# A minibinder against a Phytophthora CASTOR ACT domain-containing protein

The target was a CASTOR ACT domain-containing protein from Phytophthora.

Target sequence: MEDGQELKVTEHGNSQDEITEVEELPTMHHHPLSVPDVKLHLVQLNRTFVRRHMYSLVELLFKSEDTATRFLSYSETGDEISVVTSDECFLEKARALMEQGDQGVLVSPDFWRPVQIGNTKLGFAETGIVAGQTRVLVNAGTTVFYLSTYAMDFMLIKEDEWENALPILRDHFSLTEGVFAPLTA

Starting binder: GRRVEFDVKGEIVIYLKDGSPLKTPIRRVVVEVDEDDDVSTVRFYDADGNRIPIDSLLDIVQIHRRFR

Co-folded model of the target and the binder:
């Protein structure tokens, strides 16, 4: 998905910027946030080398799991496969291959923490609200990686920025900690 | 080679190369692995044991999974 643009420019045709007024978005329409206690790594696989990771990928994607908190996102974008996961077994194997010089795999050195936005997929009508919630963190200097899947949206925050970001989230939003929000069917 | 089978529980959201969602839930995955632990085939089955027509993980553009 290359359409990560959330900005839509609308011009009235009057003088430049004189009548463009940024209406303060109603903060009461912010989506509630959920902060599960999981740590994620980003893994990049080169499609040419995916055969060596195929068994680990199938195991990661389809193995049954006893725990209630597991995060997995898999995306293919041409020659690259992007995996975001908390699964330590997969990460251990991927790191070992990377350290052995396998040029087809990169594992992020740092952890990321997910902040779930709402409990369902956000549509185009929600872009202004999401931008406002993201902007609170960006204005505070927090690096945010936005991850949108079919069922849900997340802000990912680097581990080394988490201690500064969490109080900001608590102060500005309705925040539930320790769990993912239940998804509506 | 050897054959490895996974019983799939929970919900897996899958998008195919054409962008469409996979409508049939996957309940069993069968993997055949050669002598070097490289995957030679991957097959997917529904709850009734019918084969789902996905022949490779590379036919999938996105997978997302959380347990409920």
């Amino acid at each position: 998905m290359e359409d990560g643009q959330e900005l839509k420019v609308t011009e009235h045709g009057n003088s430049q910027d004189e009548i463009t007024e940024v209406e303060e978005l109603p903060t009461m329409h912010h989506h509630p946030l959920s902060v599960p206690d999981v740590k994620l790594h980003l893994v990049q696989l080169n499609r040419t080398f995916v055969r060596r990771h195929m068994y680990s990928l199938v195991e990661l994607l389809f193995k049954s799991e006893d725990t209630a908190t597991r995060f997995l996102s898999y995306s293919e974008t041409g020659d690259e496969i992007s995996v975001v996961t908390s699964d330590e077994c997969f990460l251990e194997k991927a790191r070992a291959l990377m350290e052995q010089g396998d040029q087809g795999v990169l594992v992020s050195p740092d952890f990321w923490r997910p902040v779930q936005i709402g409990n369902t997929k956000l549509g185009f009508a929600e872009t202004g609200i999401v931008a406002g919630q993201t902007r609170v963190l960006v204005n505070a200097g927090t690096t945010v990686f936005y991850l949108s899947t079919y069922a849900m949206d997340f802000m990912l925050i680097k581990e080394d920025e988490w201690e500064n970001a969490l109080p900001i989230l608590r102060d500005h939003f309705s925040l539930t900690e320790g769990v993912f929000a239940p998804l509506t069917a | 080679g050897r054959r490895v089978e996974f019983d799939v529980k929970g919900e897996i959201v899958i998008y195919l190369k054409d962008g469409s969602p996979l409508k049939t839930p996957i309940r069993r995955v069968v993997v055949e692995v050669d002598e070097d632990d490289d995957v030679s085939t991957v097959r997917f089955y529904d709850a009734d044991g019918n084969r789902i027509p996905i022949d490779s993980l590379l036919d999938i553009v996105q997978i997302h999974r959380r347990f409920r």

All structures and binding outcomes here were computed predictions, not measurements.

## Around the target's Phe62 and neighboring strands

The first step was I26R. Relative to the starting design, this swap weakened the predicted association. Ile26, in a binder loop, had only grazed the target's Phe62, and with arginine the binder could not be placed reliably. A charge was probably unwelcome beside that aromatic ring. The starting design remained the template, the best design so far and the basis for the next swap.

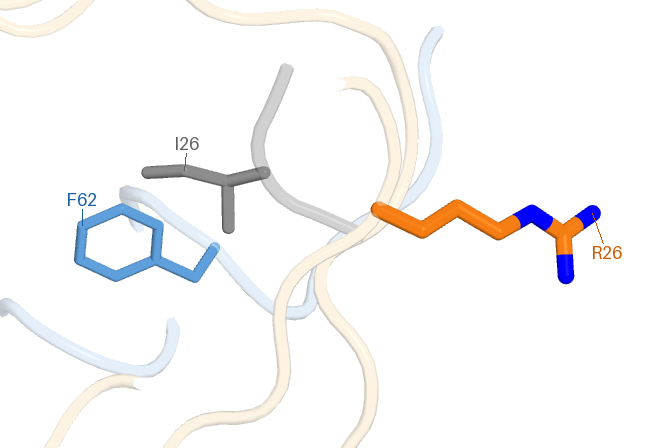
I26R beside target Phe62, with the old side chain in gray, the new one in orange and the target's residues in blue. These views use one predicted model apiece and draw its polar contacts as dashes; a bond that most other predictions lack is treated as absent in the text.

Next came H64R, which hurt predicted binding. On binder strand 5, His64 had rested against the target's Phe71 and Thr149 and hydrogen-bonded to the backbone of its Leu72. Arginine yielded no trustworthy complex, perhaps because a long, charged chain could not replace a compact ring there.

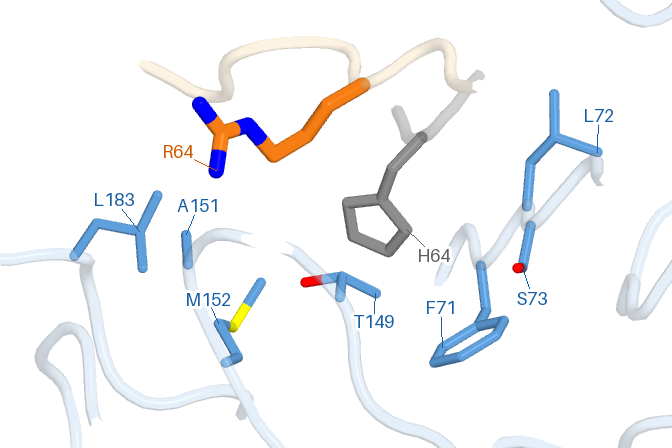
H64R among target Phe71, Leu72, Ser73 and Thr149.

The expected effect of pairing V8L with I60W was weaker binding. Val8, on binder strand 1, had packed against the target's Phe62, while the binder's loop residue Ile60 had brushed target Tyr74 and Glu76. Both swaps added bulk, but the binding mode became uncertain and neither could be blamed alone.

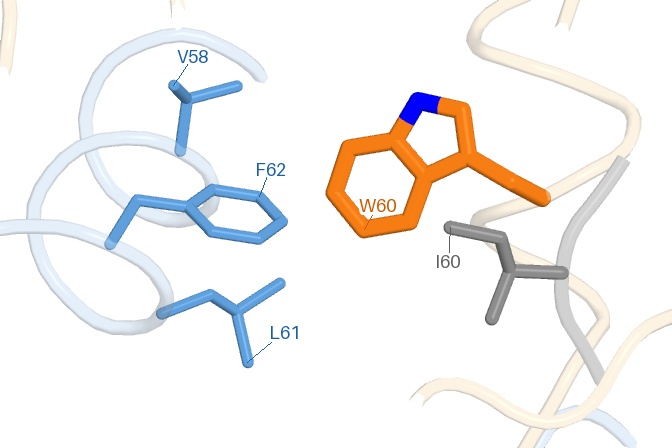
I60W, with the variant laid onto the earlier design's pose and target Val58, Leu61 and Phe62 drawn.

According to the structural model, I26S decreased binding. Serine replaced the binder's light hydrophobic touch on target Phe62 with a small polar group, and no convincing arrangement emerged. Together with the arginine result, this suggested that position 26 preferred a nonpolar side chain.

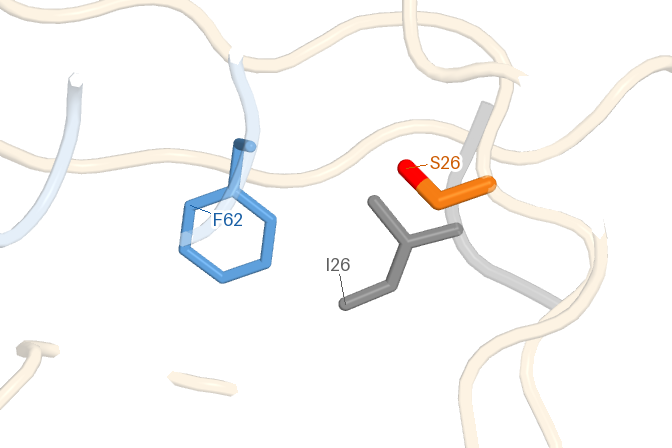
I26S near target Phe62, with the variant laid onto the earlier design's pose.

## The target's Tyr150 and helix face

In the model, Y15W rendered the binder about as sticky as before. On binder strand 2, either aromatic ring lay against the target's Tyr150. Elsewhere, binder His64 gained a hydrogen bond to target Ser73, while binder Asp38 lost its salt bridge to target Arg51. The swap was not kept.

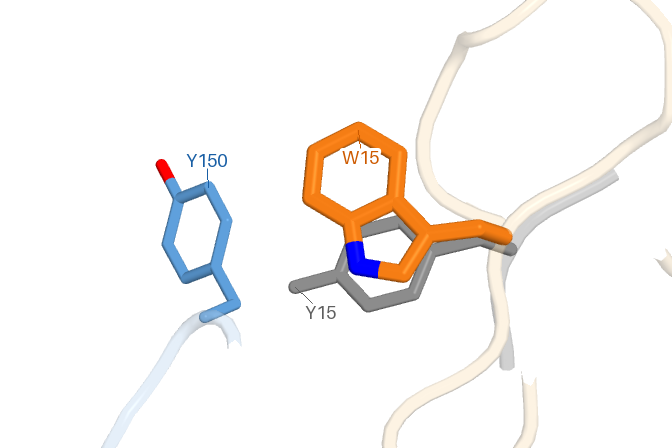
Y15W next to target Tyr150.

Relative to the template, I60Y weakened the computed association. The binder's Ile60 had made only glancing contact with target Tyr74 and Glu76, yet tyrosine left the complex poorly defined. Those contacts did not explain the loss, although both variants with a large aromatic at this loop position had fared worse.

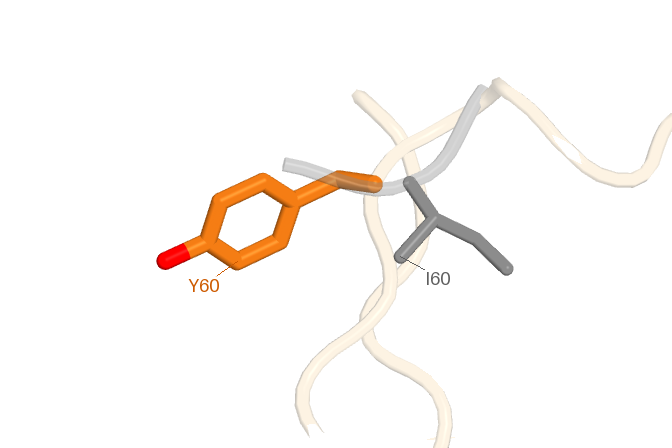
I60Y, with no target residue near enough to be drawn.

The next step, L57M, hardly changed predicted binding. The binder's Leu57 had reached from a loop to Met54, Leu57, Leu61 and Phe62 on the target's helix. Methionine kept Met54 and Phe62 and traded the leucines for Val58, so a flexible hydrophobic chain seemed an adequate substitute. The template kept leucine.

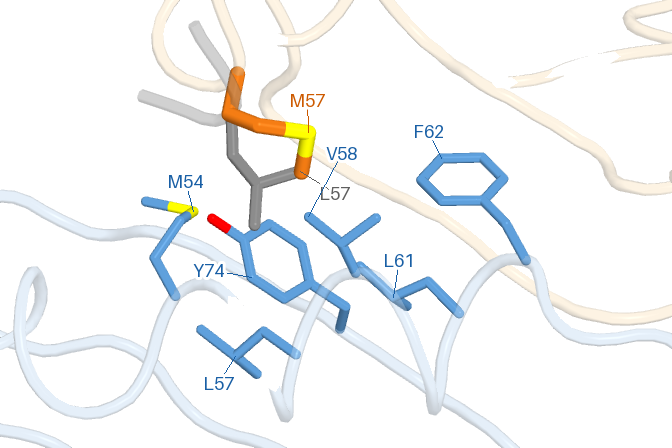
L57M among target Met54, Leu57, Val58, Leu61 and Phe62.

The predicted effect of Y15A with V42R was that binding got weaker. Alanine removed the binder ring that had met target Tyr150, and arginine put a charge on binder strand 4, where Val42 had skimmed target Val58. Either could have accounted for the lack of a dependable pose.

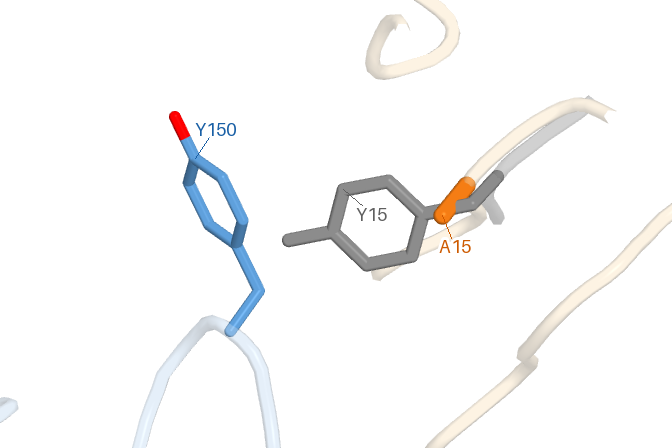
Y15A beside target Tyr150.

By the model's estimate, I26E with F44G decreased binding. Phe44, on binder strand 4, had packed against target Phe62, with Ile26 at the fringe of the same patch. The variant had no clear placement, plausibly because it both lost an aromatic contact and brought a charge to a greasy surface.

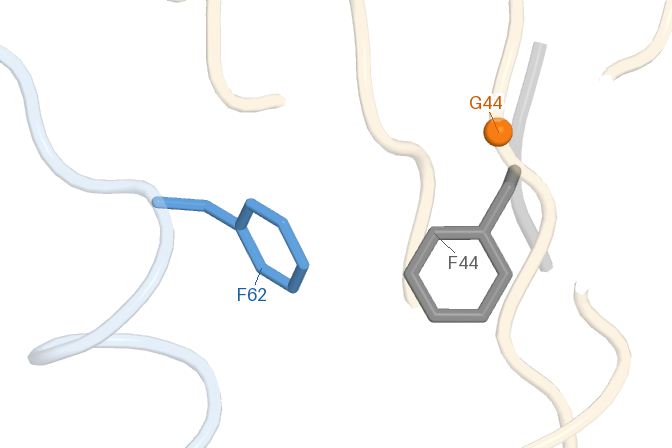
F44G beside target Phe62.

L57Y made the modelled binder less sticky. Where leucine had nestled against the target's helix around Met54 and Phe62, tyrosine gave no reliable fit. Since methionine had been tolerated, the site probably accepted aliphatic chains more readily than a broad, rigid ring with a hydroxyl. The template was still the starting design.

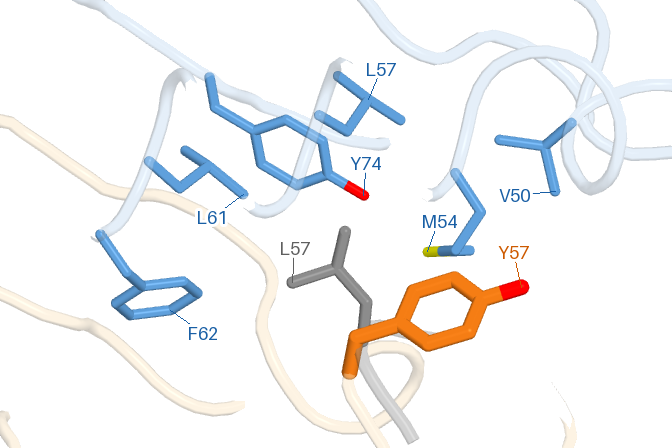
L57Y among target Val50, Met54, Leu57, Leu61, Phe62 and Tyr74.

## The strand pairing near the target's Glu76

Compared with the template, V61R greatly strengthened the predicted association. Val61, on binder strand 5, had paired with target Glu76 through the backbone alone. Arginine kept that pairing, added a salt bridge and a hydrogen bond to Glu76's backbone, and leaned on target Tyr150. Binder Lys17 also formed a salt bridge with Glu76, although backbone hydrogen bonds to target Ser64 were lost. Complementing the acidic side chain probably drove the gain, and this variant became the template.

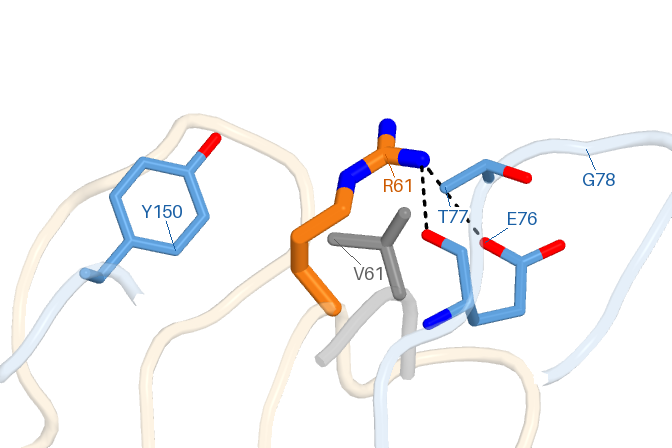
V61R with target Glu76, Thr77, Gly78 and Tyr150.

Then came Q62V, which helped predicted binding. On binder strand 5, Gln62 had hydrogen-bonded to the target's Ser75 and Tyr150 backbone and packed against its Thr149 and Tyr150. Valine scarcely reached this surface, so the local contacts did not explain the gain. Its preference for strands may have contributed, as may the restored backbone hydrogen bond from binder Asp7 to target Ser64. The swap joined the template.

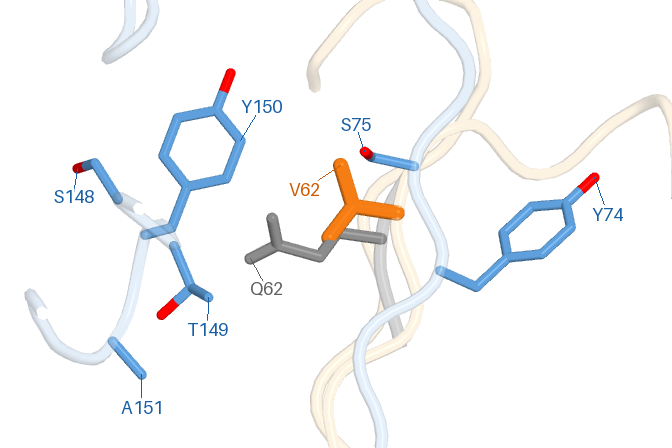
Q62V near target Tyr74, Ser75, Thr149 and Tyr150.

The expected effect of I26L with V62Q was stronger binding. Binder Leu26 packed against target Phe62, which isoleucine had only grazed, and the returning Gln62 again hydrogen-bonded to the target's Tyr150 backbone. This design became the template. It differed from the lower-ranked V61R design only by I26L, which pointed to leucine's shape as a better match for Phe62. Whether restoring glutamine helped was not established.

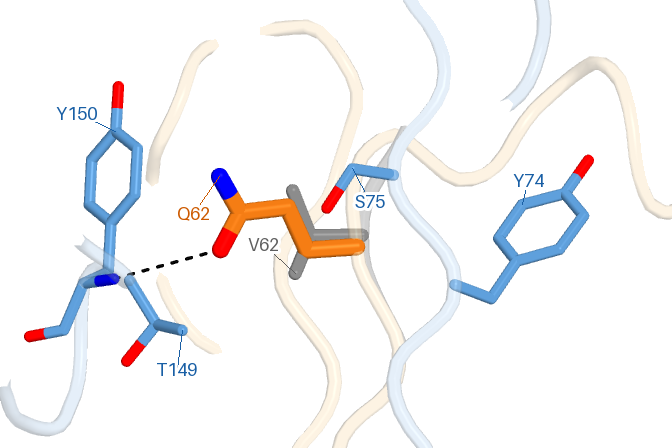
V62Q alongside target Tyr74, Ser75, Thr149 and Tyr150.

## Across the target's helix, sheet and Thr149 loop

According to the model, F44G with S56Q decreased binding sharply. Glycine removed the binder's ring from against target Phe62, while glutamine lengthened a binder loop residue that had just reached target Met54. No credible complex formed. Both variants containing F44G had fared worse, which cast suspicion on it, but it was never tested alone.

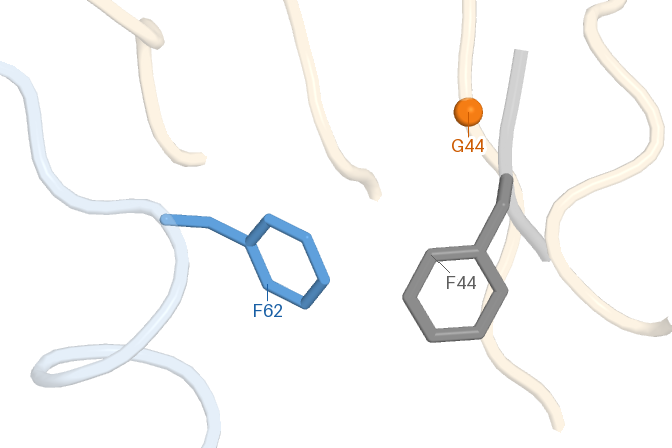
F44G with target Phe62.

R61E with H64S rendered the binder far less sticky in the prediction. On binder strand 5, Glu61 lost the backbone pairing with target Glu76, possibly through repulsion between like charges. Ser64 only brushed target Leu72, whereas histidine had hydrogen-bonded to Ser73 and packed against Thr149. The two effects could not be separated, and neither swap was kept.

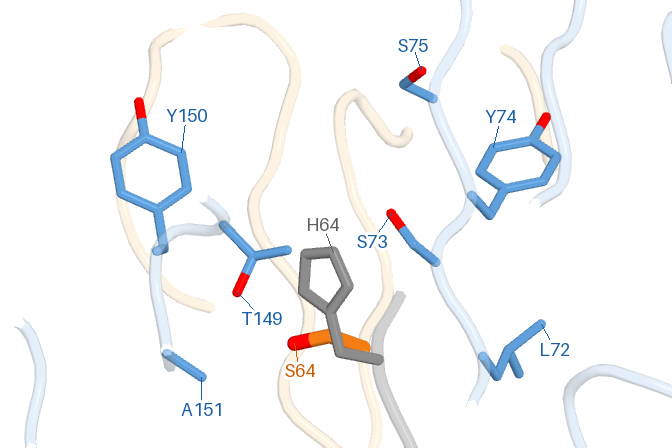
H64S among target Leu72, Ser73, Tyr74 and Thr149.

Relative to the template, V13E left the predicted association essentially unaltered. Val13, on binder strand 2, had lightly touched target Ala151 and Leu183. Glutamate hydrogen-bonded to target Thr149 and packed against Ala151, while binder Gln62 lost its packing on target Tyr150. These changes may have offset each other, and the template kept valine.

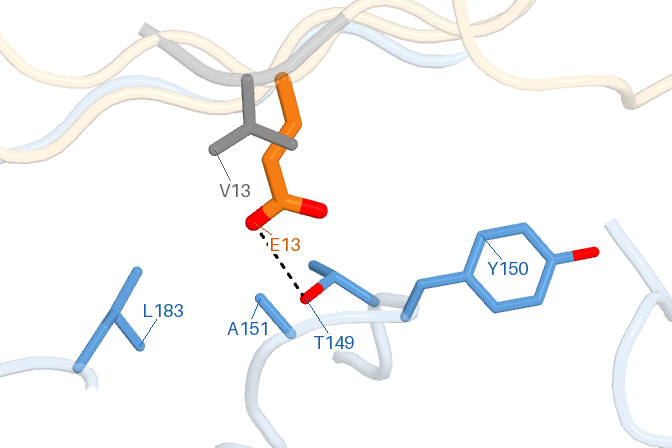
V13E near target Thr149, Tyr150, Ala151 and Leu183.

## The whole interface

The best design carried I26L and V61R and was predicted to bind far better than the start, in a confidently modelled complex.

Final binder: GRRVEFDVKGEIVIYLKDGSPLKTPLRRVVVEVDEDDDVSTVRFYDADGNRIPIDSLLDIRQIHRRFR

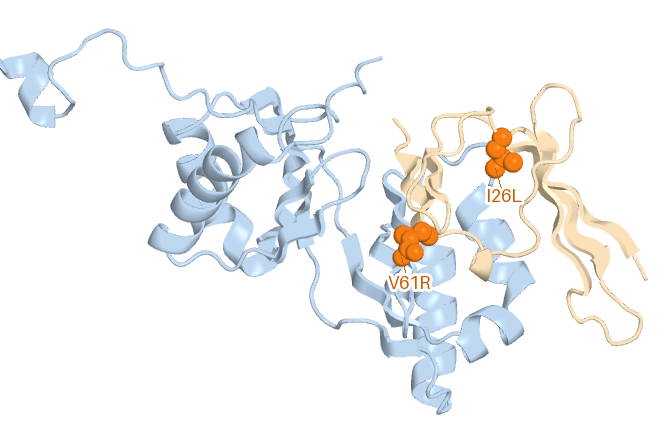
The final complex, with the target in pale blue, the binder in pale orange and the side chains changed by I26L and V61R as orange spheres.

The predictions favored hydrophobic cover for the target's helix. Binder Val8, Ile12, Leu26, Val29, Phe44 and Leu57 surrounded target Phe62, while binder Val4, Phe6 and Val39 met target Tyr55. Leucine did best at binder position 26, leucine or methionine suited 57, and tyrosine or tryptophan served at 15.

They also favored pairing binder strand 5 with the target's sheet, with histidine at 64 and arginine at 61 near target Glu76. In the final model, Arg61 held Glu76 through the backbone, and binder Lys17 supplied the salt bridge. Glutamine and valine both worked at 62.

The changes to avoid, by these predictions, were polar or charged residues at binder position 26, tyrosine at 57 or 60, and arginine at 64. Glycine at 44, glutamate at 61 and serine at 64 also looked unfavorable, though only in combination with other swaps.